# Mutating an antibody Fv against usherin

The target is a fibronectin type-III domain of human usherin.

Target sequence: EIYPPYNITVIGPYSIFVAWIPPGILIPEIPVEYNVLLNDGSVTPLAFSVGHHQSTLLENLTPFTQYEIRIQACQNGSCGVSSRMFVKTPEA

Starting Fv, numbered sequentially along each chain: VH: EVQLVESGGGLVQPGRSLKLSCLASGSTFNLLTLKWIRQAPGKGLEWVASIWPFDDDTYYADTVKGRFTISRDNARNTLYLQMTSLRSEDTALYYCAADGKIDPRSLESFWGPGTVVTVSS VL: EIVLTQSPTTMAASPGEKVTLNCLASSSIKHLTWYQQKSGASPKLWIYGTSNLASGVPNRFSGSGSGTSYSLAISSMEAEDVATYYCLHSDSSGLLTFGAGTKLELK

Computed backbone of the complex, before any changes:
């Protein structure tokens, strides 16, 4: 299942802002639920719901660390997952 | 709020099989990183296996690889550990544990009370 | 394969004392996690990402470290801090390793 790319903005060594646009093909009148996966390779990956929001601020991150970010978009339990996006926090 | 309850522990002979279950309450089960952690009597914590969200990738400690299988059923909010070729060193309290976030700024960790597995002839 | 060595094995502290628990990794790592386990209870996440306090953890706790040397500190010991503390590392291949634990007691 394919959905649109997202934007990642490094705020600082401890925070990353991520935003995305809805998938190109959706079931009309059914809200899209979004989930975000965050993985730094040294802690088990964490995923969480952001509801209908198309952006989130990732906080409590580690400086100088590469993170994998993925977005999952779901309607009625049917989900698609974004490509893997990597970003690195700067040094503190 | 996620609550986890393990079941399926018991006394078994070496070489036999046992399947543990962990029932979760809550609406975000499919987003959790789920783990089995065990603790032998009077000993420290030992990681057994993990299953990741989204693609359900699985990982195992070397001591159980090839004998144990972790899996989940998102429709039933249940995590499983299929154990085969059990050995006395597998005797422990087995915890079901989950990591996840309720919002993007906080990490939550949830643990069940554990289920006891005793492997003895 | 990473081995985590916790020291001391047992530590006692009086109320109000500063406490430092150590976790030494066999090679350089990026992050360390700490769990608290009280007698007869399941473990609780205490510190993640080296220095981030988990929800509900008092501000008297802190975590620090880099490379191979990491620590959990309590600025002022309280009776409720009596527990065994475990450090944990997750490597890039998805494997987890616990230290053997440090038992913190009230003097």
């Amino acid at each position: 299942e394919i959905y649109p790319p997202y934007n990642i903005t490094v705020i600082g060594p401890y925070s990353i802002f991520v935003a995305w646009i809805p998938p190109g093909i959706l079931i009309p009148e059914i809200p899209v639920e979004y989930n975000v996966l965050l993985n730094d390779g040294s802690v088990t990956p964490l995923a969480f719901s952001v509801g209908h929001h198309q952006s989130t601020l990732l906080e409590n991150l580690t400086p100088f660390t590469q993170y994998e970010i993925r977005i999952q978009a779901c309607q009625n339990g049917s989900c698609g997952v974004s490509s893997r996006m990597f970003v690195k926090t700067p040094e503190a | 709020e996620v609550q986890l309850v393990e079941s399926g522990g018991g006394l078994v002979q070496p070489g036999r099989s046992l399947k543990l279950s962990c029932l979760a309450s809550g609406s975000t089960f499919n987003l959790l990183t789920l783990k089995w952690i065990r603790q032998a009597p009077g000993k420290g914590l030992e990681w057994v296996a993990s299953i990741w969200p989204f693609d359900d990738d699985t990982y195992y400690a070397d001591t159980v690889k090839g004998r144990f299988t972790i899996s989940r059923d998102n429709a039933r909010n249940t995590l499983y550990l299929q154990m085969t070729s059990l050995r006395s060193e597998d005797t422990a309290l087995y915890y079901c544990a989950a990591d996840g976030k309720i919002d993007p700024r906080s990490l939550e960790s949830f643990w069940g009370p554990g289920t006891v597995v005793t492997v003895s002839s | 394969e990473i081995v985590l060595t916790q020291s001391p094995t047992t530590m006692a502290a009086s109320p109000g004392e500063k406490v430092t628990l150590n976790c030494l990794a066999s090679s350089s790592i990026k992050h360390l996690t700490w769990y608290q386990q009280k007698s007869g209870a399941s473990p609780k996440l205490w510190i993640y990402g080296t220095s981030n306090l988990a929800s509900g953890v008092p501000n008297r706790f802190s975590g620090s470290g880099s490379g191979t040397s990491y620590s959990l500190a309590i600025s002022s010991m309280e009776a409720e801090d009596v527990a065994t503390y475990y450090c944990l590392h997750s490597d890039s291949s998805g494997l987890l390793t616990f230290g053997a634990g440090t038992k913190l007691e009230l003097k």

All structures here are models, and the effects on binding are estimated from them without experimental testing.

## 1. What does light-chain L96M do?

It is predicted to be tolerated, with no clear gain, so the starting design remains the incumbent. Leucine and methionine at this CDR-L3 position both only graze target T44. Elsewhere, heavy-chain R105 loses its salt bridge to target E59 and light-chain H31 its hydrogen bond to target T62, at no apparent cost.

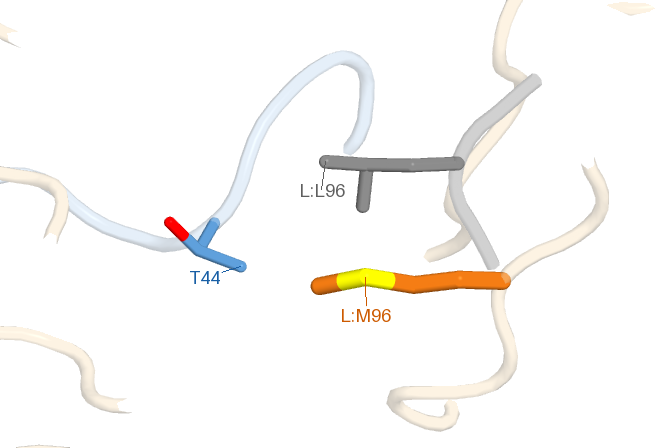
Light-chain L96M beside target T44, with the old side chain gray, the new one orange and target residues blue. Here and below, any dashes link polar atoms that lie close in one sampled model; a bond that most other predictions lack is treated as absent in the text.

## 2. How does heavy-chain F54S + L107Y fare?

Predicted affinity falls sharply, and the pair is discarded. In the incumbent, heavy-chain F54 in CDR-H2 rests against target N35, L37, A47, R70, Q72 and V81, while heavy-chain L107 in CDR-H3 touches target L46. The mutant cannot be placed reliably. Losing the broad ring is a plausible cause, though the tyrosine may contribute.

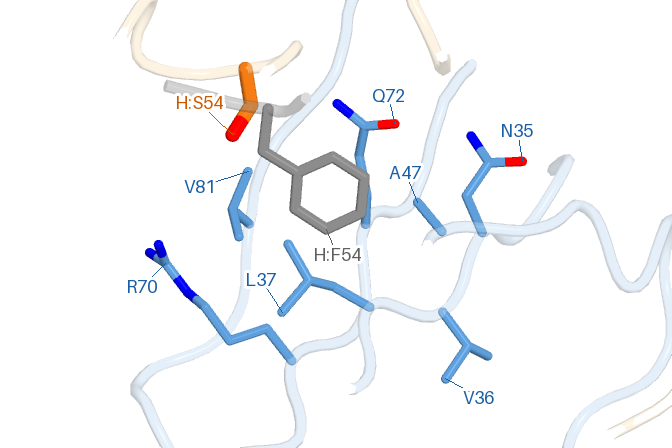
Heavy-chain F54S, overlaid on the incumbent's pose, with target N35, V36, L37, A47, R70, Q72 and V81.

## 3. What about heavy-chain F54R?

This design is predicted to bind far more weakly and is dropped. Its pose is uncertain, but arginine would bring positive charge near target R70 and the hydrophobic L37 and V81, probably a poor substitute for phenylalanine's packing.

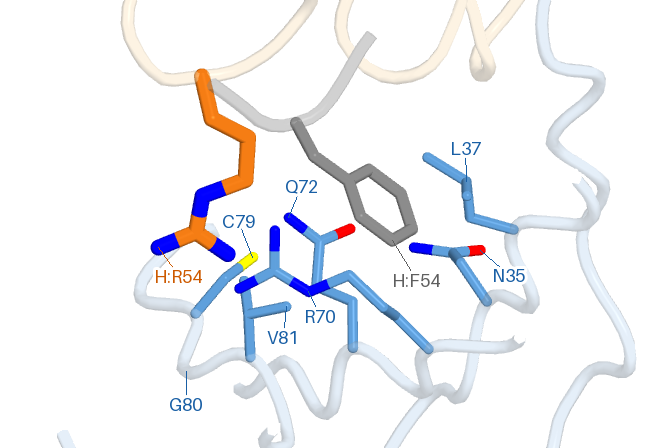
Heavy-chain F54R, overlaid on the incumbent's pose, with target residues including L37, R70 and V81.

## 4. What follows from heavy-chain D55T + light-chain L96F?

The pair is predicted to weaken binding, so the incumbent stays. Threonine removes the CDR-H2 charge that pairs with target R70, and phenylalanine enlarges a light-chain residue that only brushes target T44. The missing salt bridge may be responsible, but there is no dependable pose and neither mutation is isolated.

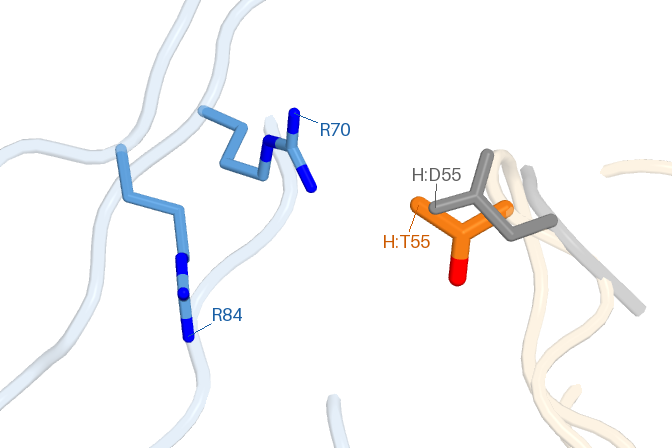
Heavy-chain D55T with target R70 and R84.

## 5. How does heavy-chain I102T affect binding?

Predicted affinity rises, and this design becomes the incumbent. The CDR-H3 isoleucine has no stable target contact, whereas the smaller threonine sits against target F48. The pose shifts: heavy-chain K101 gains a backbone hydrogen bond with target A47 and heavy-chain P104 reaches target L46, while heavy-chain T33 releases target T44 and P45. The benefit may come from reseating the loop along this target strand.

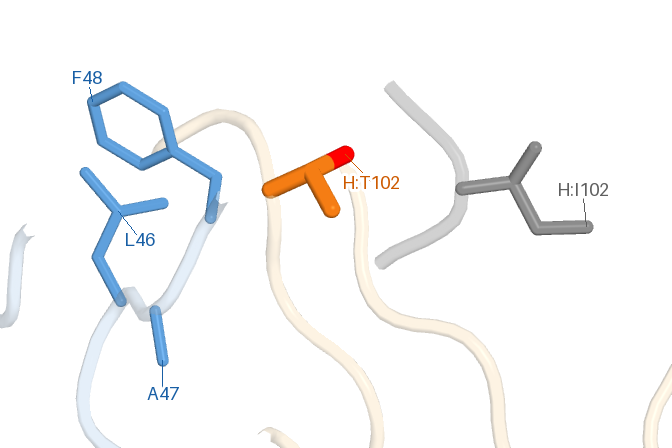
Heavy-chain I102T with target L46, A47 and F48, the previous binder overlaid on the new pose.

## 6. What happens with heavy-chain P104S + light-chain S90V?

The combination is predicted to be damaging and is not kept. The CDR-H3 proline lies against target L46 and N60, but serine only skims target L57 and E59 in a shifted pose. The CDR-L3 valine keeps contact with target V43 and adds S42. Losing proline's rigidity and packing is a reasonable suspect, though the two effects cannot be separated.

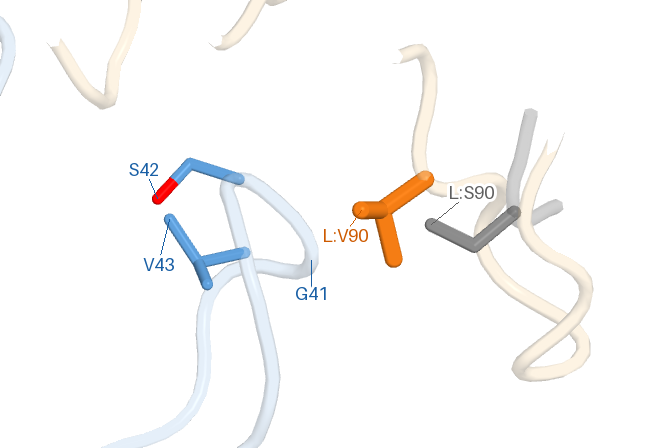
Light-chain S90V with target G41, S42 and V43.

## 7. Where does heavy-chain L31M + R105S lead?

Predicted affinity falls, leaving the incumbent in place. In CDR-H1, methionine meets target N35, A47 and F48 just as leucine does. In CDR-H3, serine gives up arginine's contact with target N60, and nearby heavy-chain T102 leaves target F48. Serine may be too short, although either mutation could be responsible.

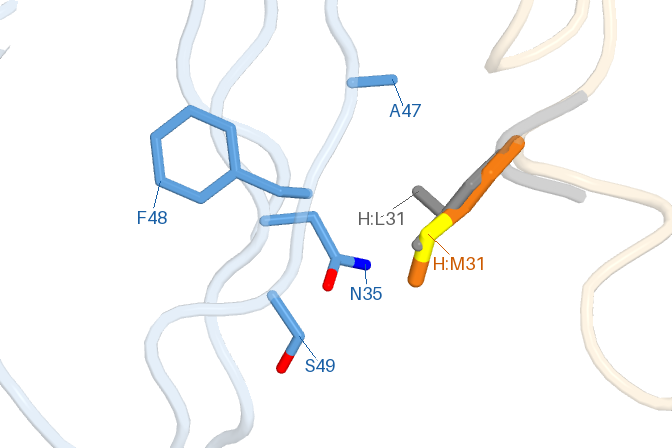
Heavy-chain L31M with target N35, A47, F48 and S49.

## 8. What is the effect of heavy-chain N30R?

It is predicted to weaken binding and is set aside. Both side chains at this CDR-H1 position scarcely reach target N35 and Q72, so local contacts explain little. The effect may be indirect, since heavy-chain K101 loses its backbone bond to target A47 and heavy-chain T102 its contact with target F48.

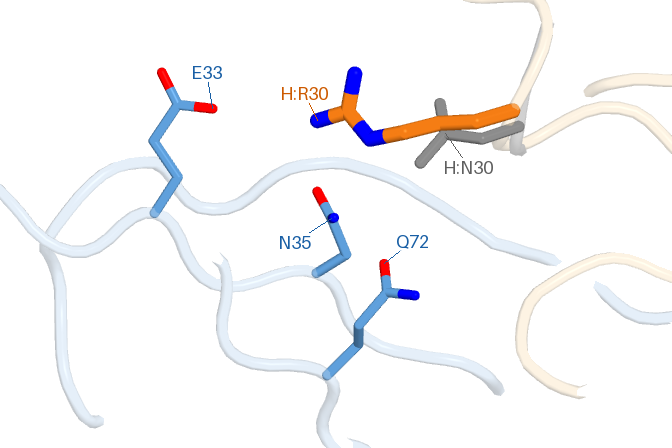
Heavy-chain N30R with target E33, N35 and Q72.

## 9. How does heavy-chain N30D + light-chain G94D compare?

This design is predicted to bind more weakly, and the incumbent stands. Heavy-chain D30 loses asparagine's faint contact with target N35 and Q72, while light-chain position 94 in CDR-L3 has no stable contact before or after. The design gains two negative charges, but the contacts do not explain the decline.

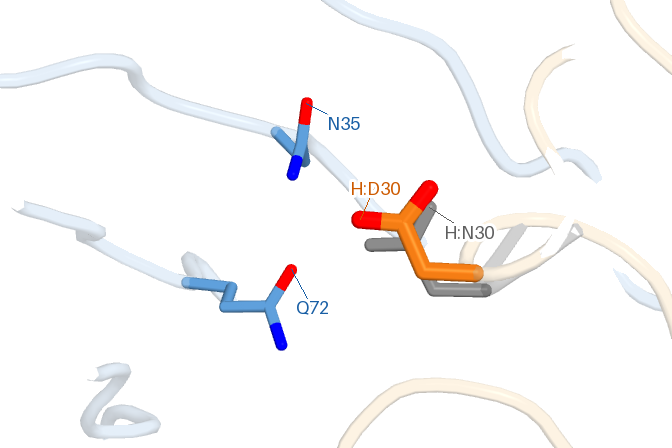
Heavy-chain N30D with target N35 and Q72.

## 10. What comes of light-chain D91N?

Predicted affinity is essentially unchanged, and the mutation is not adopted. Aspartate and asparagine alike only brush target G41, suggesting that this CDR-L3 charge matters little.

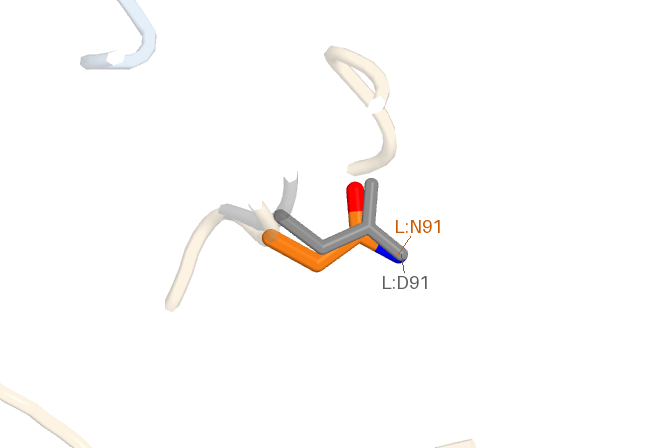
Light-chain D91N, with no target residue near enough to show.

## 11. What does heavy-chain F54H + light-chain G94M do?

The pair is predicted to be severely damaging and is rejected. The incumbent's heavy-chain F54 covers target N35, V36, L37, R70, Q72 and V81, while light-chain G94 has no lasting contact. The mutant yields no trustworthy pose. Histidine's smaller, more polar ring may suit this patch poorly, though a role for methionine cannot be excluded.

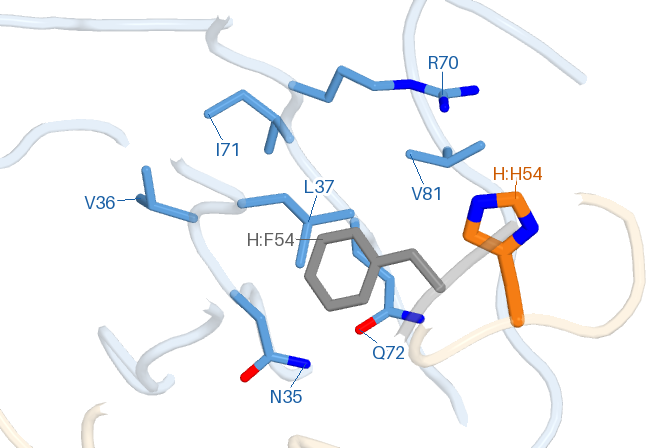
Heavy-chain F54H with target N35, V36, L37, R70, I71, Q72 and V81.

## 12. How does light-chain S90L + G94R fare?

It is predicted to bind more tightly, and both CDR-L3 mutations join the incumbent. Leucine retains serine's contact with target V43 and offers it a more hydrophobic surface. Arginine, unlike glycine, reaches the target and forms a salt bridge with E68, despite lying near the like-charged target R84. Heavy-chain K101 also gains a salt bridge to target D40. The new charge pairs probably help, but neither mutation can take sole credit.

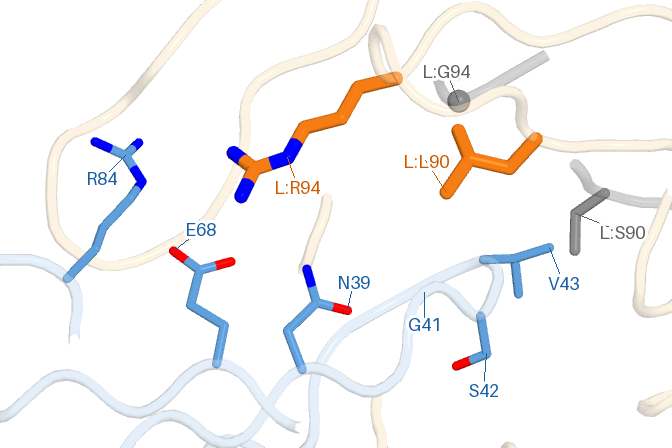
Light-chain S90L + G94R with target N39, G41, S42, V43, E68 and R84.

## 13. What about heavy-chain R105K?

The mutation is predicted to strengthen binding and is carried forward. Lysine preserves both the positive charge and the contact with target N60, so the gain has no obvious local explanation. Small adjustments elsewhere may contribute: heavy-chain W52 meets target V43, and heavy-chain D99 and K101 engage target T44, although K101 loses its backbone bond to target A47.

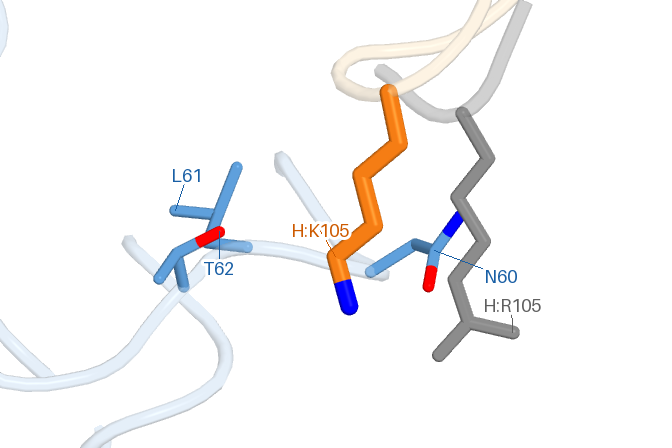
Heavy-chain R105K with target N60, L61 and T62.

## 14. What happens with heavy-chain F54I + P104G?

Predicted affinity falls steeply, so the incumbent is retained. Isoleucine keeps target N35, L37 and Q72 and adds A47, but misses V36, R70 and V81. Proline nestles among target L38, L46, N60 and L61, whereas glycine hardly meets L46 and N60. Both mutations reduce packing and glycine may loosen CDR-H3, but their shares of the loss are unknown.

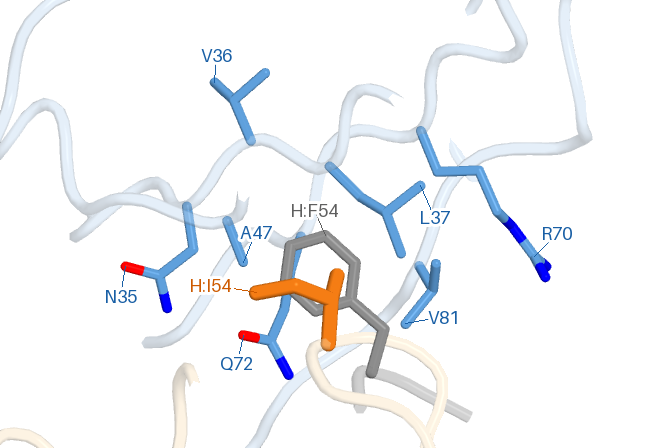
Heavy-chain F54I with target N35, V36, L37, A47, R70, Q72 and V81.

## 15. How does light-chain R94P affect binding?

It is predicted to weaken binding greatly and is not kept. Arginine's salt bridge with target E68 disappears, and proline merely grazes target V43. Heavy-chain K101 also loses its bridge to target D40, and heavy-chain T33 and D99 their hydrogen bonds to target T44. This supports a role for the arginine, although proline may additionally distort CDR-L3.

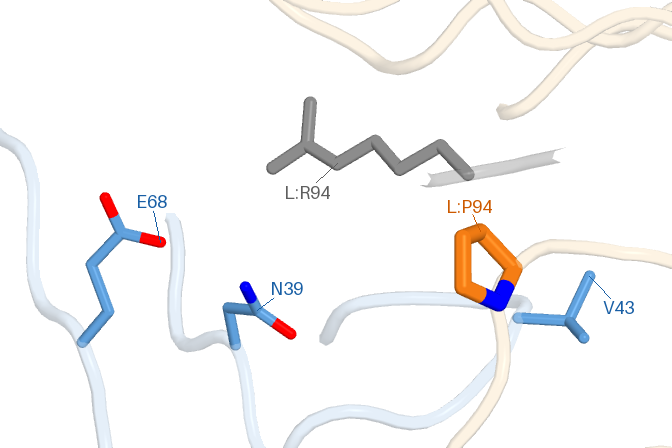
Light-chain R94P with target N39, V43 and E68.

## Which design comes out best?

Design 13, carrying heavy-chain I102T + R105K and light-chain S90L + G94R, is predicted to bind far more tightly than the starting Fv, with a confidently modeled interface.

Final sequence: VH: EVQLVESGGGLVQPGRSLKLSCLASGSTFNLLTLKWIRQAPGKGLEWVASIWPFDDDTYYADTVKGRFTISRDNARNTLYLQMTSLRSEDTALYYCAADGKTDPKSLESFWGPGTVVTVSS VL: EIVLTQSPTTMAASPGEKVTLNCLASSSIKHLTWYQQKSGASPKLWIYGTSNLASGVPNRFSGSGSGTSYSLAISSMEAEDVATYYCLHLDSSRLLTFGAGTKLELK

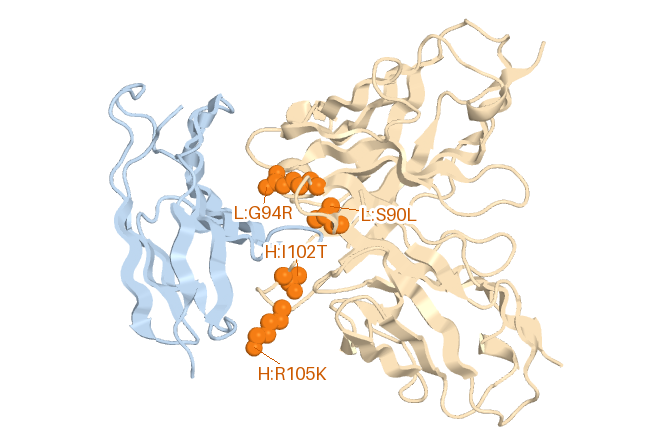
The whole final complex, with the target pale blue, the binder pale orange and side chains that differ from the start as orange spheres.

## What does this target want from a binder?

The predictions favor a large, nonpolar aromatic ring at heavy-chain 54, spread across the target strands around L37, R70 and V81. Beside it, acidic heavy-chain D55 pairs with target R70 and R84, and heavy-chain D57 with R84.

They also favor long, positive side chains facing the target's acids: light-chain R94 at target E68 and heavy-chain K101 at target D40. Along target V43 to F48, heavy-chain L31, W52, P53, P104 and L107 and light-chain L90 supply hydrophobic packing, while heavy-chain T33 and D99 hydrogen-bond to target T44. In CDR-H3, threonine is preferred to isoleucine at 102, and lysine to arginine at 105.

The predictions argue against replacing heavy-chain F54, or placing arginine at heavy-chain 30 or proline at light-chain 94. Replacing heavy-chain P104 with a small, flexible residue, neutralizing heavy-chain D55 or shortening heavy-chain 105 to serine also looks unfavorable, though that evidence comes only from paired mutations.